The target is a HAD family hydrolase.

Target sequence: MIELISFDIDGTLEMGDPPGIITLDMVRHARQLGYLIGSCSDRPISVQTRLWDEQQIAVDFTVLKHRLEDVRSQFSATVYYHIGDTHADQYYAQQAGFHFIWAEAEDVRRHGPNFLQSLFQA

Starting nanobody (VHH) sequence: EVQLVESGGGLVQPGRSLTLSCAASGFTVSTYSMGWYRQAPGKQRELVAAIEGENTYYADSVKGRFTISRDNAKNSIYLQMNSLRPEDTALYYCAARRPGRGSQTYWGQGTQVTVSS

In silico complex, binder last:
Amino acid sequence: MIELISFDIDGTLEMGDPPGIITLDMVRHARQLGYLIGSCSDRPISVQTRLWDEQQIAVDFTVLKHRLEDVRSQFSATVYYHIGDTHADQYYAQQAGFHFIWAEAEDVRRHGPNFLQSLFQA
Amino acid sequence: EVQLVESGGGLVQPGRSLTLSCAASGFTVSTYSMGWYRQAPGKQRELVAAIEGENTYYADSVKGRFTISRDNAKNSIYLQMNSLRPEDTALYYCAARRPGRGSQTYWGQGTQVTVSS
Repeated sequence: MIELISFDIDGTLEMGDPPGIITLDMVRHARQLGYLIGSCSDRPISVQTRLWDEQQIAVDFTVLKHRLEDVRSQFSATVYYHIGDTHADQYYAQQAGFHFIWAEAEDVRRHGPNFLQSLFQA
Repeated sequence: EVQLVESGGGLVQPGRSLTLSCAASGFTVSTYSMGWYRQAPGKQRELVAAIEGENTYYADSVKGRFTISRDNAKNSIYLQMNSLRPEDTALYYCAARRPGRGSQTYWGQGTQVTVSS
């Protein structure tokens, strides 16, 4: 049983601009637990790749935001999450059939992947 | 403090038009991700339209009939709804979200749109 997490970068990941609430340690933890992970962003693919390389995190995919459906075609997972911080993120997740999670503590706690829910428990 | 106040809902006949307004305070609408959602009885809330910077997004069910717009001088967003159908009947919500750490979604109280003969 493999789950997949797509992350927006800006407004979602701590390395984004603006920075978001999902830390790089959380992303590394997802990898350790066996999640398929990658980024889905309006930033060019080369920029996304460079950001991951600078953090020494090997990801399974990098896509442009309007191409999120390609991830669903490329990978077989039991659950597909997209975590983002804007209505555009929700729009593309809806179009691609992903479970959308707002990049905010309450939404991650209530609706995120189980390991993330545990990290945001208050 | 962030506040969103929707207005412009009502009862209209099929084929008619209606304009919803959302007046925002406590932030500048042009710097936020802004959206219109709707929830019909027995259904989940769904995104209808969104505006972020110069980009607009529309649900397939309203594309070509609804238009989202922003007036920065009035710090407001609008939803122009043309060619209304009974299936557009719902409680319509304005939603605002600031990108970045500490973001949360702010919701208005909603305005009812009923399309019926």

All structures and binding effects described here were predicted by computer, not measured in a laboratory.

## Round 1: G102→L and T105→I

The nanobody's CDR3 received G102→L and T105→I, and predicted affinity decreased. G102 had grazed target I21, and T105 target W102 and E104. The variant could not be placed reliably on the target, so its contacts offered no explanation. The starting design remained the parent sequence.

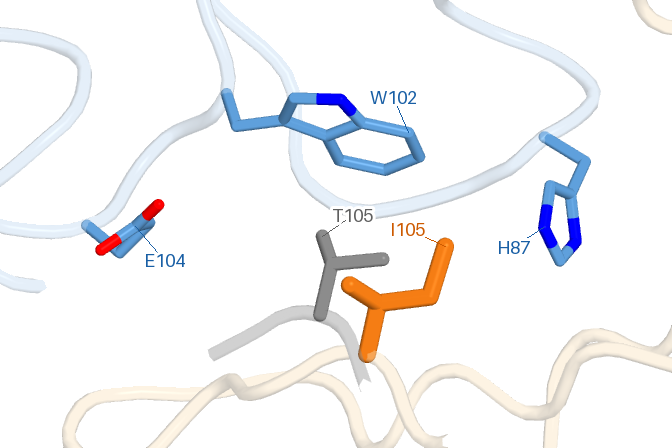
T105→I near target H87, W102 and E104, with the old side chain in gray, the new one in orange and target residues in blue. Dashes in these pictures mark polar contacts in a single prediction; the text follows the consensus of the predictions, so the two can differ.

## Round 2: Y58→D

The CDR2 substitution Y58→D was predicted to boost binding. Whereas the tyrosine had only brushed target Y91, the aspartate hydrogen-bonded to it through its backbone, and the backbone of framework L47 gained a bond to target Q94. Removing the bulky ring perhaps let this region settle against the target's helix. The variant became the parent sequence.

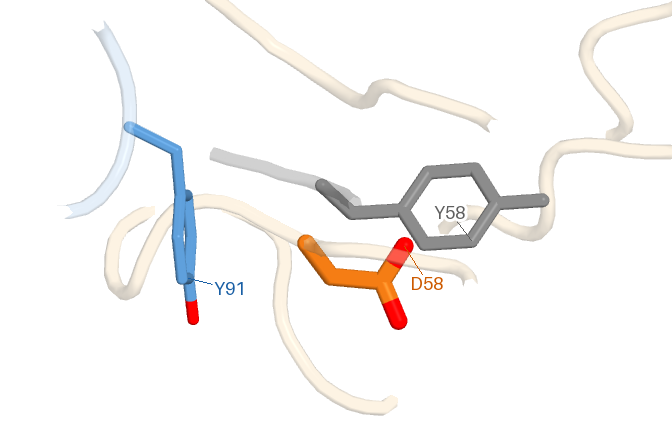
Y58→D beside target Y91.

## Round 3: P99→F and R101→L

With P99→F and R101→L in CDR3, the nanobody was far less likely to bind, by the model. P99 had rested against target T86, while R101 in this parent only skimmed target P19. No dependable complex emerged, and both substitutions were dropped. Losing proline's rigidity may have disturbed the loop, though that change was not tested alone.

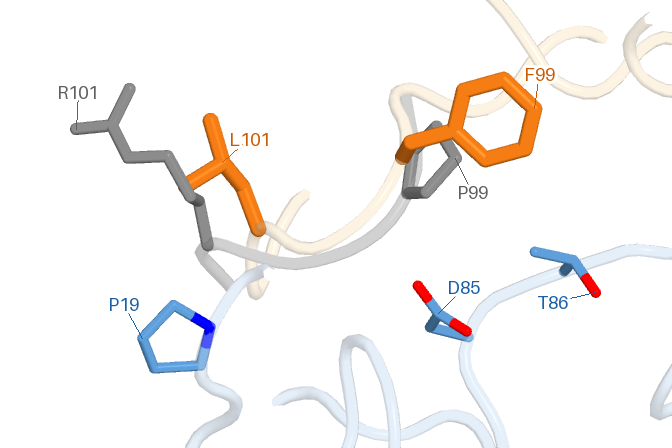
P99→F and R101→L with target P19, D85 and T86.

## Round 4: G35→S and D58→T

Pairing G35→S in CDR1 with D58→T in CDR2 sharply decreased predicted affinity. G35 had lightly touched target H87, and the D58 backbone had bonded to target Y91. The variant's placement was uncertain, but even a small side chain might crowd the histidine. The parent sequence was kept.

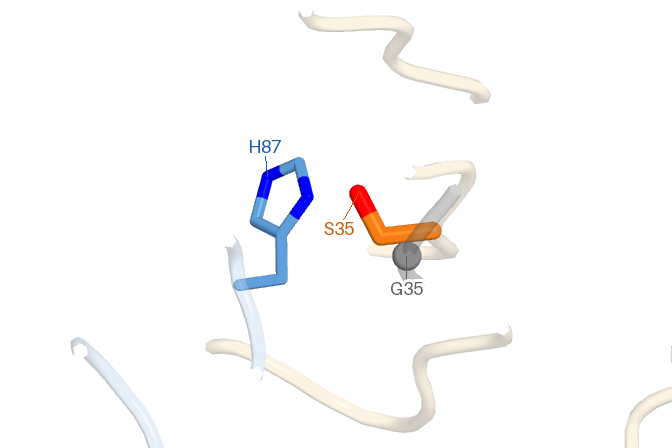
G35→S beside target H87.

## Round 5: G102→Y and T105→D

The CDR3 substitutions G102→Y and T105→D were predicted to diminish binding greatly and were discarded. G102 had made glancing contact with target I21 and A103, and T105 with target W102. No reliable structure resulted. Tyrosine may have been too large for the turn, or aspartate too polar beside the tryptophan.

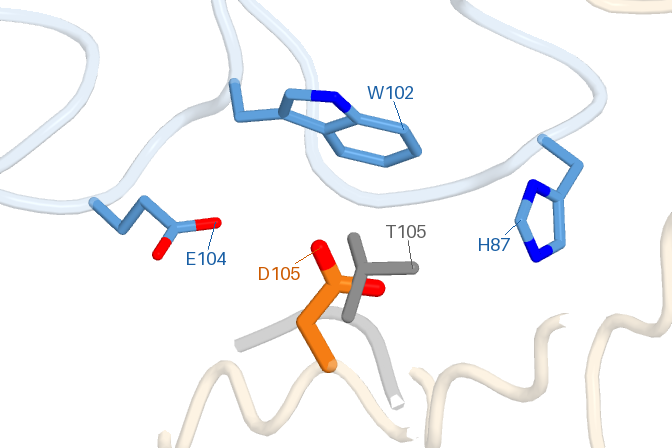
T105→D near target H87, W102 and E104.

## Round 6: R97→I

On its own, R97→I in CDR3 caused a large decrease in predicted affinity. The arginine had lain against target D85 and W102, hydrogen-bonded to the D85 backbone and formed a salt bridge with target E104. Short, branched isoleucine offers neither that reach nor a charged hydrogen-bond donor, which probably explains why the model could not position the variant. R97 stayed.

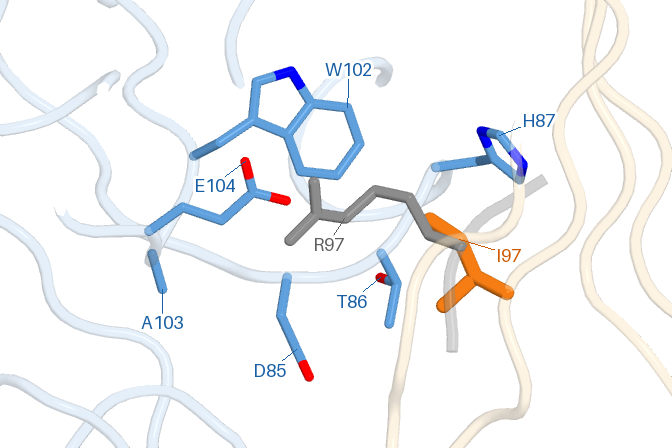
R97→I among target D85, T86, H87, W102, A103 and E104.

## Round 7: G35→H

G35→H in CDR1 made the nanobody much less likely to bind, by the model. The glycine had sat just within reach of target H87, and no trustworthy complex was found with histidine in its place. This suggested little room for a ring at position 35, and glycine was retained.

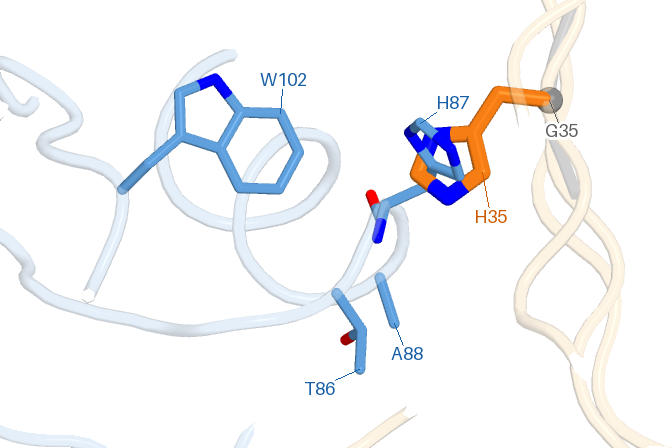
G35→H laid onto the parent's pose, with target T86, H87, A88 and W102.

## Round 8: S33→I, M34→W and P99→V

S33→I and M34→W in CDR1 came with P99→V in CDR3, and predicted affinity decreased steeply. S33 had hydrogen-bonded to target H87 through both backbone and side chain, M34 had grazed that histidine, and both S33 and P99 had leaned on target T86. Added bulk may have spoiled this close fit, but the new geometry was unresolved. None was kept.

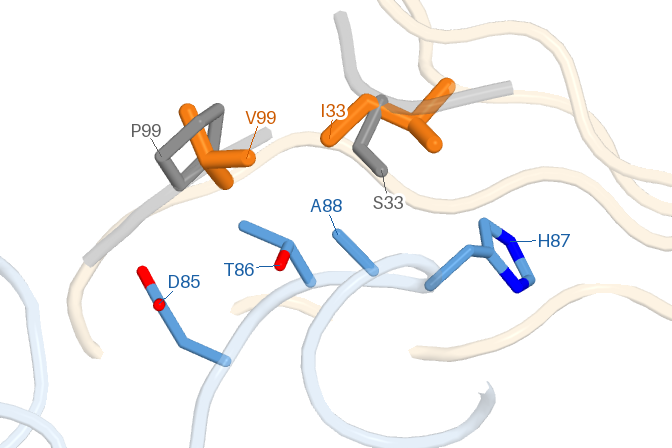
S33→I and P99→V with target D85, T86, H87 and A88.

## Round 9: Q104→D

The single CDR3 substitution Q104→D was predicted to diminish binding. The glutamine had made marginal contact with target E104, so aspartate may have brought two negative charges together. With no credible model of the new complex, that repulsion remained an inference. The parent sequence stood.

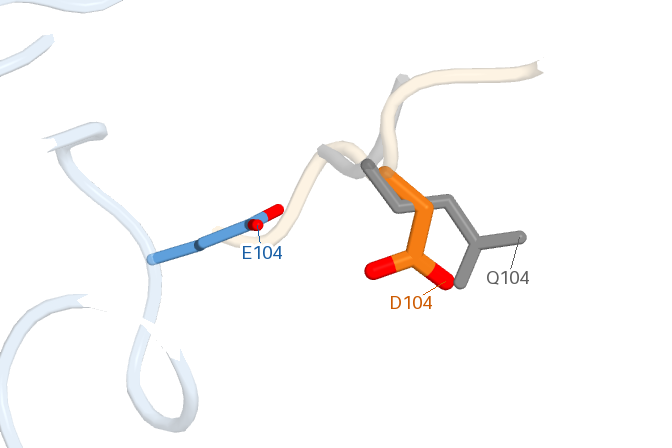
Q104→D beside target E104.

## Round 10: G35→T and Y57→M

After G35→T in CDR1 and Y57→M in CDR2, the model rated the nanobody far less likely to bind. Y57 had nestled against target A88, Y91 and Y92, while G35 bordered target H87. The variant had no well-defined placement and was set aside. Either the lost ring or crowding at position 35 could have been responsible.

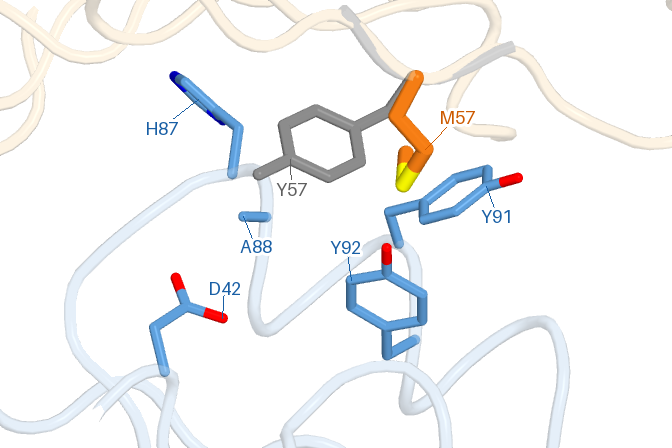
Y57→M laid onto the parent's pose, with target D42, H87, A88, Y91 and Y92.

## Round 11: S33→T and Y57→W

S33→T in CDR1 and Y57→W in CDR2 were together predicted to diminish binding severely. S33 had fitted against target T86 and H87, and Y57 against target A88, Y91 and Y92. Both replacements keep similar chemistry but add volume, hinting at limited space, although the new contacts could not be established. Neither was adopted.

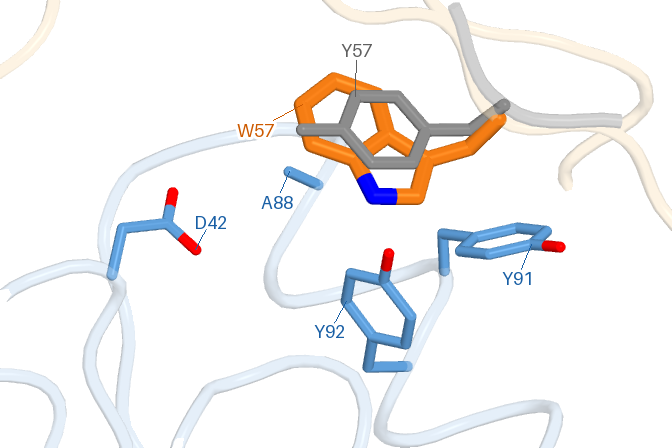
Y57→W laid onto the parent's pose, with target D42, A88, Y91 and Y92.

## Round 12: R101→F and T105→I

With R101→F and T105→I in CDR3, predicted affinity increased greatly. Where R101 had skimmed target P19, F101 lay against both P18 and P19 and made a backbone-to-backbone hydrogen bond with P19. I105 pressed against target W102, which threonine had scarcely reached. Meanwhile, the nanobody's R97 traded its salt bridge with target E104 for a bond to the backbone of target A103.

Aromatic rings pair well with prolines, and isoleucine suits tryptophan's nonpolar face, so both substitutions may have contributed. T105→I had also been in the unfavorable pair of round 1, suggesting that its partner or background mattered. This variant became the parent sequence.

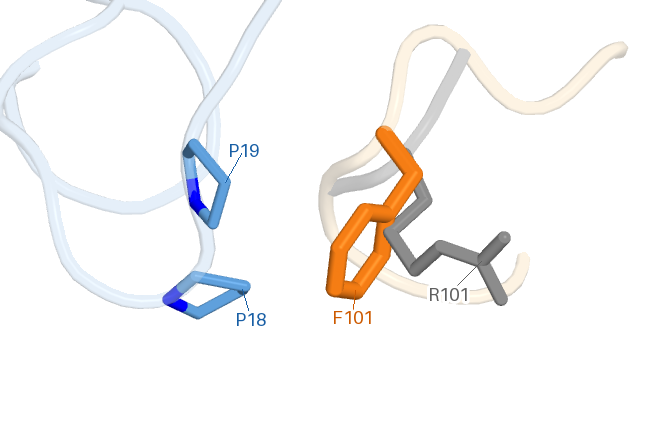
R101→F beside target P18 and P19.

## Round 13: S103→R and I105→D

Introducing S103→R and I105→D into CDR3 left the nanobody much less likely to bind, by the model. S103 had brushed target E104, and I105 had rested on target W102. The variant could not be positioned with confidence and was dropped. As in round 5, aspartate beside the tryptophan was a plausible cause, but again it was not isolated.

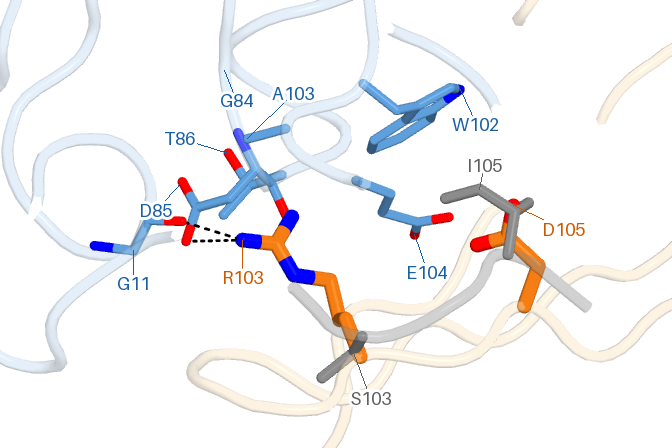
S103→R and I105→D with target residues including D85, W102, A103 and E104.

## Round 14: S33→G, R97→K and Q104→R

S33→G in CDR1, with R97→K and Q104→R in CDR3, was predicted to boost binding. G33 kept the backbone bond to target H87 but gave up serine's other contacts. K97 preserved the contacts with target D85 and W102 while losing the bond to A103. R104, like glutamine, only grazed target E104. Elsewhere, nanobody E52 gained contact with target H87 and lost its bond to T86, and nanobody A95 lost its backbone bond to H87.

These contacts did not readily explain the gain, though a positive charge near target E104 may have helped. All three substitutions entered the parent sequence.

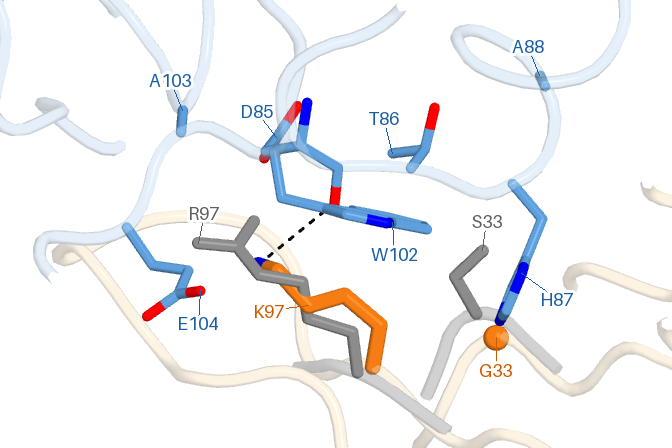
R97→K and S33→G with target residues including D85, T86, H87 and W102.

## Round 15: M34→L and Y57→V

Combining M34→L in CDR1 with Y57→V in CDR2 decreased predicted affinity. L34 formed a backbone hydrogen bond to target H87, which methionine had only brushed. However, V57 reached only Y91 of the target's A88, Y91 and Y92 patch, and nanobody P99 lost contact with target T86. Valine was probably too small to replace the ring, and the pair was not kept.

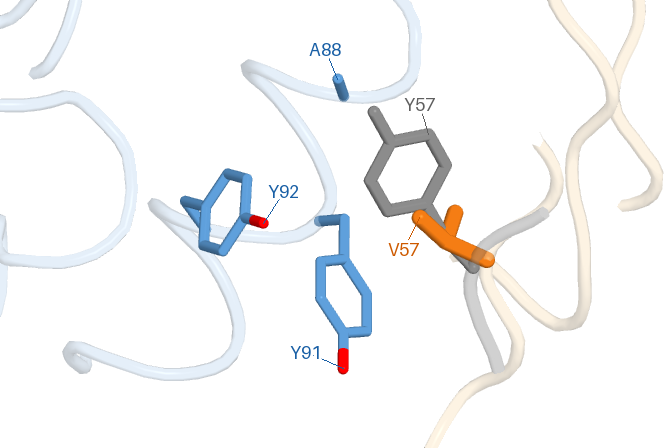
Y57→V with target A88, Y91 and Y92.

## Round 16: E52→A, K97→T and S103→G

E52→A in CDR2, plus K97→T and S103→G in CDR3, was predicted to diminish binding drastically. E52 had contacted target T86 and H87 and bonded to the backbones of H87 and A88. K97 had engaged target D85 and W102, while S103 hardly met target E104. Shortening the long polar side chains likely removed useful bonds, though no reliable complex was available to show it. The parent sequence was unchanged.

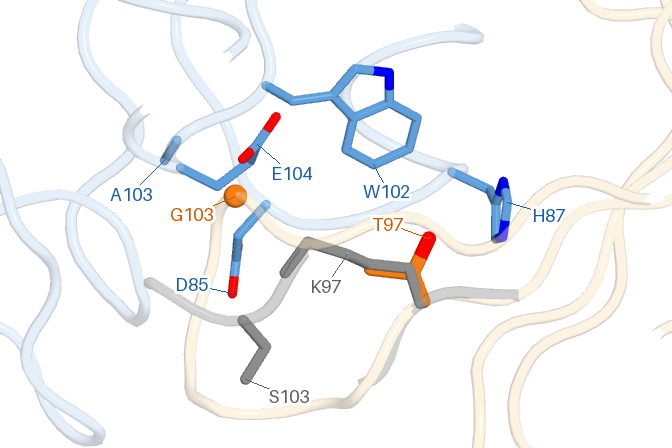
K97→T and S103→G laid onto the parent's pose, with target D85, H87, W102, A103 and E104.

## Round 17: G33→L, Y57→E and F101→W

One substitution in each CDR, G33→L, Y57→E and F101→W, made binding far less likely, by the model. The old residues had met target H87, the patch around Y91, and P18 and P19, respectively. The new arrangement was uncertain. Bulk at positions 33 or 101, or charge against the target's tyrosines, could each have hurt. All three were discarded.

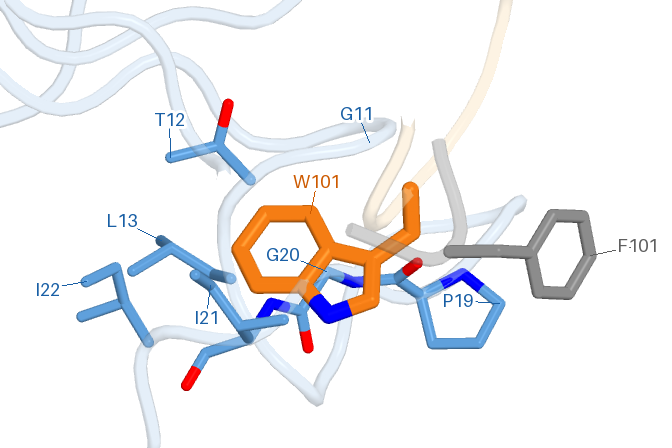
F101→W laid onto the parent's pose, with target residues including G11, P19, G20 and I21.

## Round 18: A50→S, Y57→F and G100→K

When A50→S and Y57→F in CDR2 joined G100→K in CDR3, predicted affinity decreased sharply. S50 still touched target H87, and F57 still covered target A88, Y91 and Y92. But the backbone bond from position 100 switched from target D85 to E104, and the nanobody shifted.

Its L47 exchanged contacts with target Q90 and Q94 for one with H87, and its Y37 also left Q90. Nanobody A59 reached target Y91, and K97 gained a salt bridge with target E104, yet these additions did not compensate. Replacing glycine may have reshaped CDR3, though this was not tested separately. The parent sequence was retained.

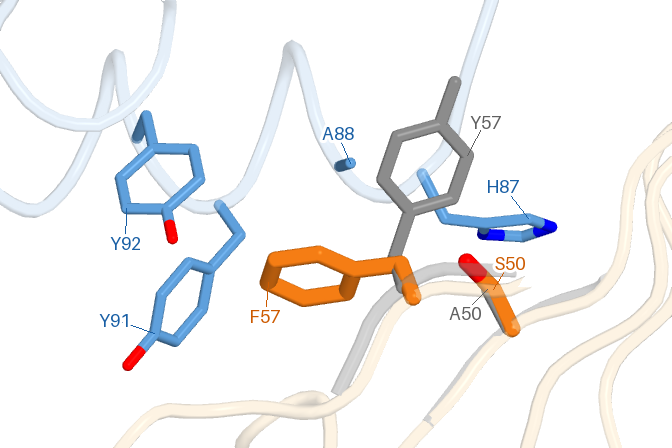
Y57→F and A50→S with target H87, A88, Y91 and Y92, the parent laid onto the new pose.

## Round 19: K97→R and G102→D

The CDR3 pair K97→R and G102→D was predicted to diminish binding. R97 kept lysine's interactions, adding contact with target T86 and a salt bridge to target D85. D102 made no lasting contact where glycine had skimmed target I21, A103 and E104. Nanobody P99, G100 and F101 lost their respective contacts with target T86, D85 and P18, suggesting that a disturbed loop outweighed the local gains. Neither substitution was carried forward.

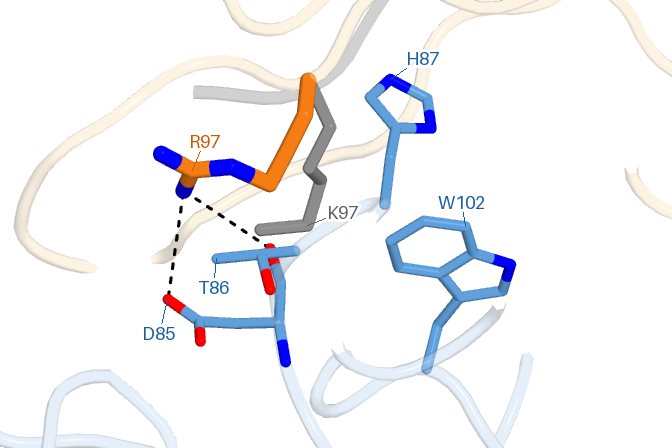
K97→R with target D85, T86, H87 and W102.

The best design overall came from round 14 and carried S33→G, Y58→D, R97→K, R101→F, Q104→R and T105→I. By the model, it was far more likely to bind than the starting nanobody, and its interface was predicted with confidence.

Final sequence: EVQLVESGGGLVQPGRSLTLSCAASGFTVSTYGMGWYRQAPGKQRELVAAIEGENTYDADSVKGRFTISRDNAKNSIYLQMNSLRPEDTALYYCAAKRPGFGSRIYWGQGTQVTVSS

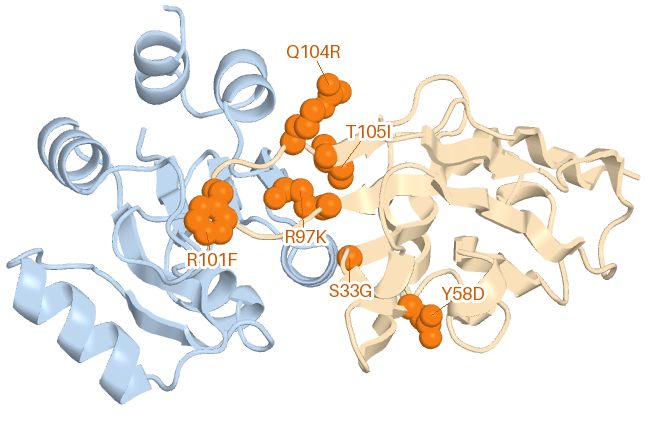
The final complex, with the target in pale blue, the nanobody in pale orange and side chains that differ from the start as orange spheres.

Against this target, the predictions favor a close fit around H87, made by small binder residues at positions 33, 35 and 50, with Y37 and E52 supplying hydrogen bonds. Along the target's helix, they favor binder Y57 across A88, Y91 and Y92, binder L47 beside Q90, Y91 and Q94, and aspartate over tyrosine at position 58. In CDR3, they favor a long, positive side chain at 97 against target D85 and W102, phenylalanine at 101 against target P18 and P19, and isoleucine at 105 against W102, with P99, G100 and G102 preserved.

The clearest predicted liabilities, each tested alone, were histidine at binder position 35, isoleucine at 97 and aspartate at 104. Combined substitutions also argue, less directly, against bulk at 33, replacing Y57, aspartate at 105 and adding side chains to the CDR3 glycines.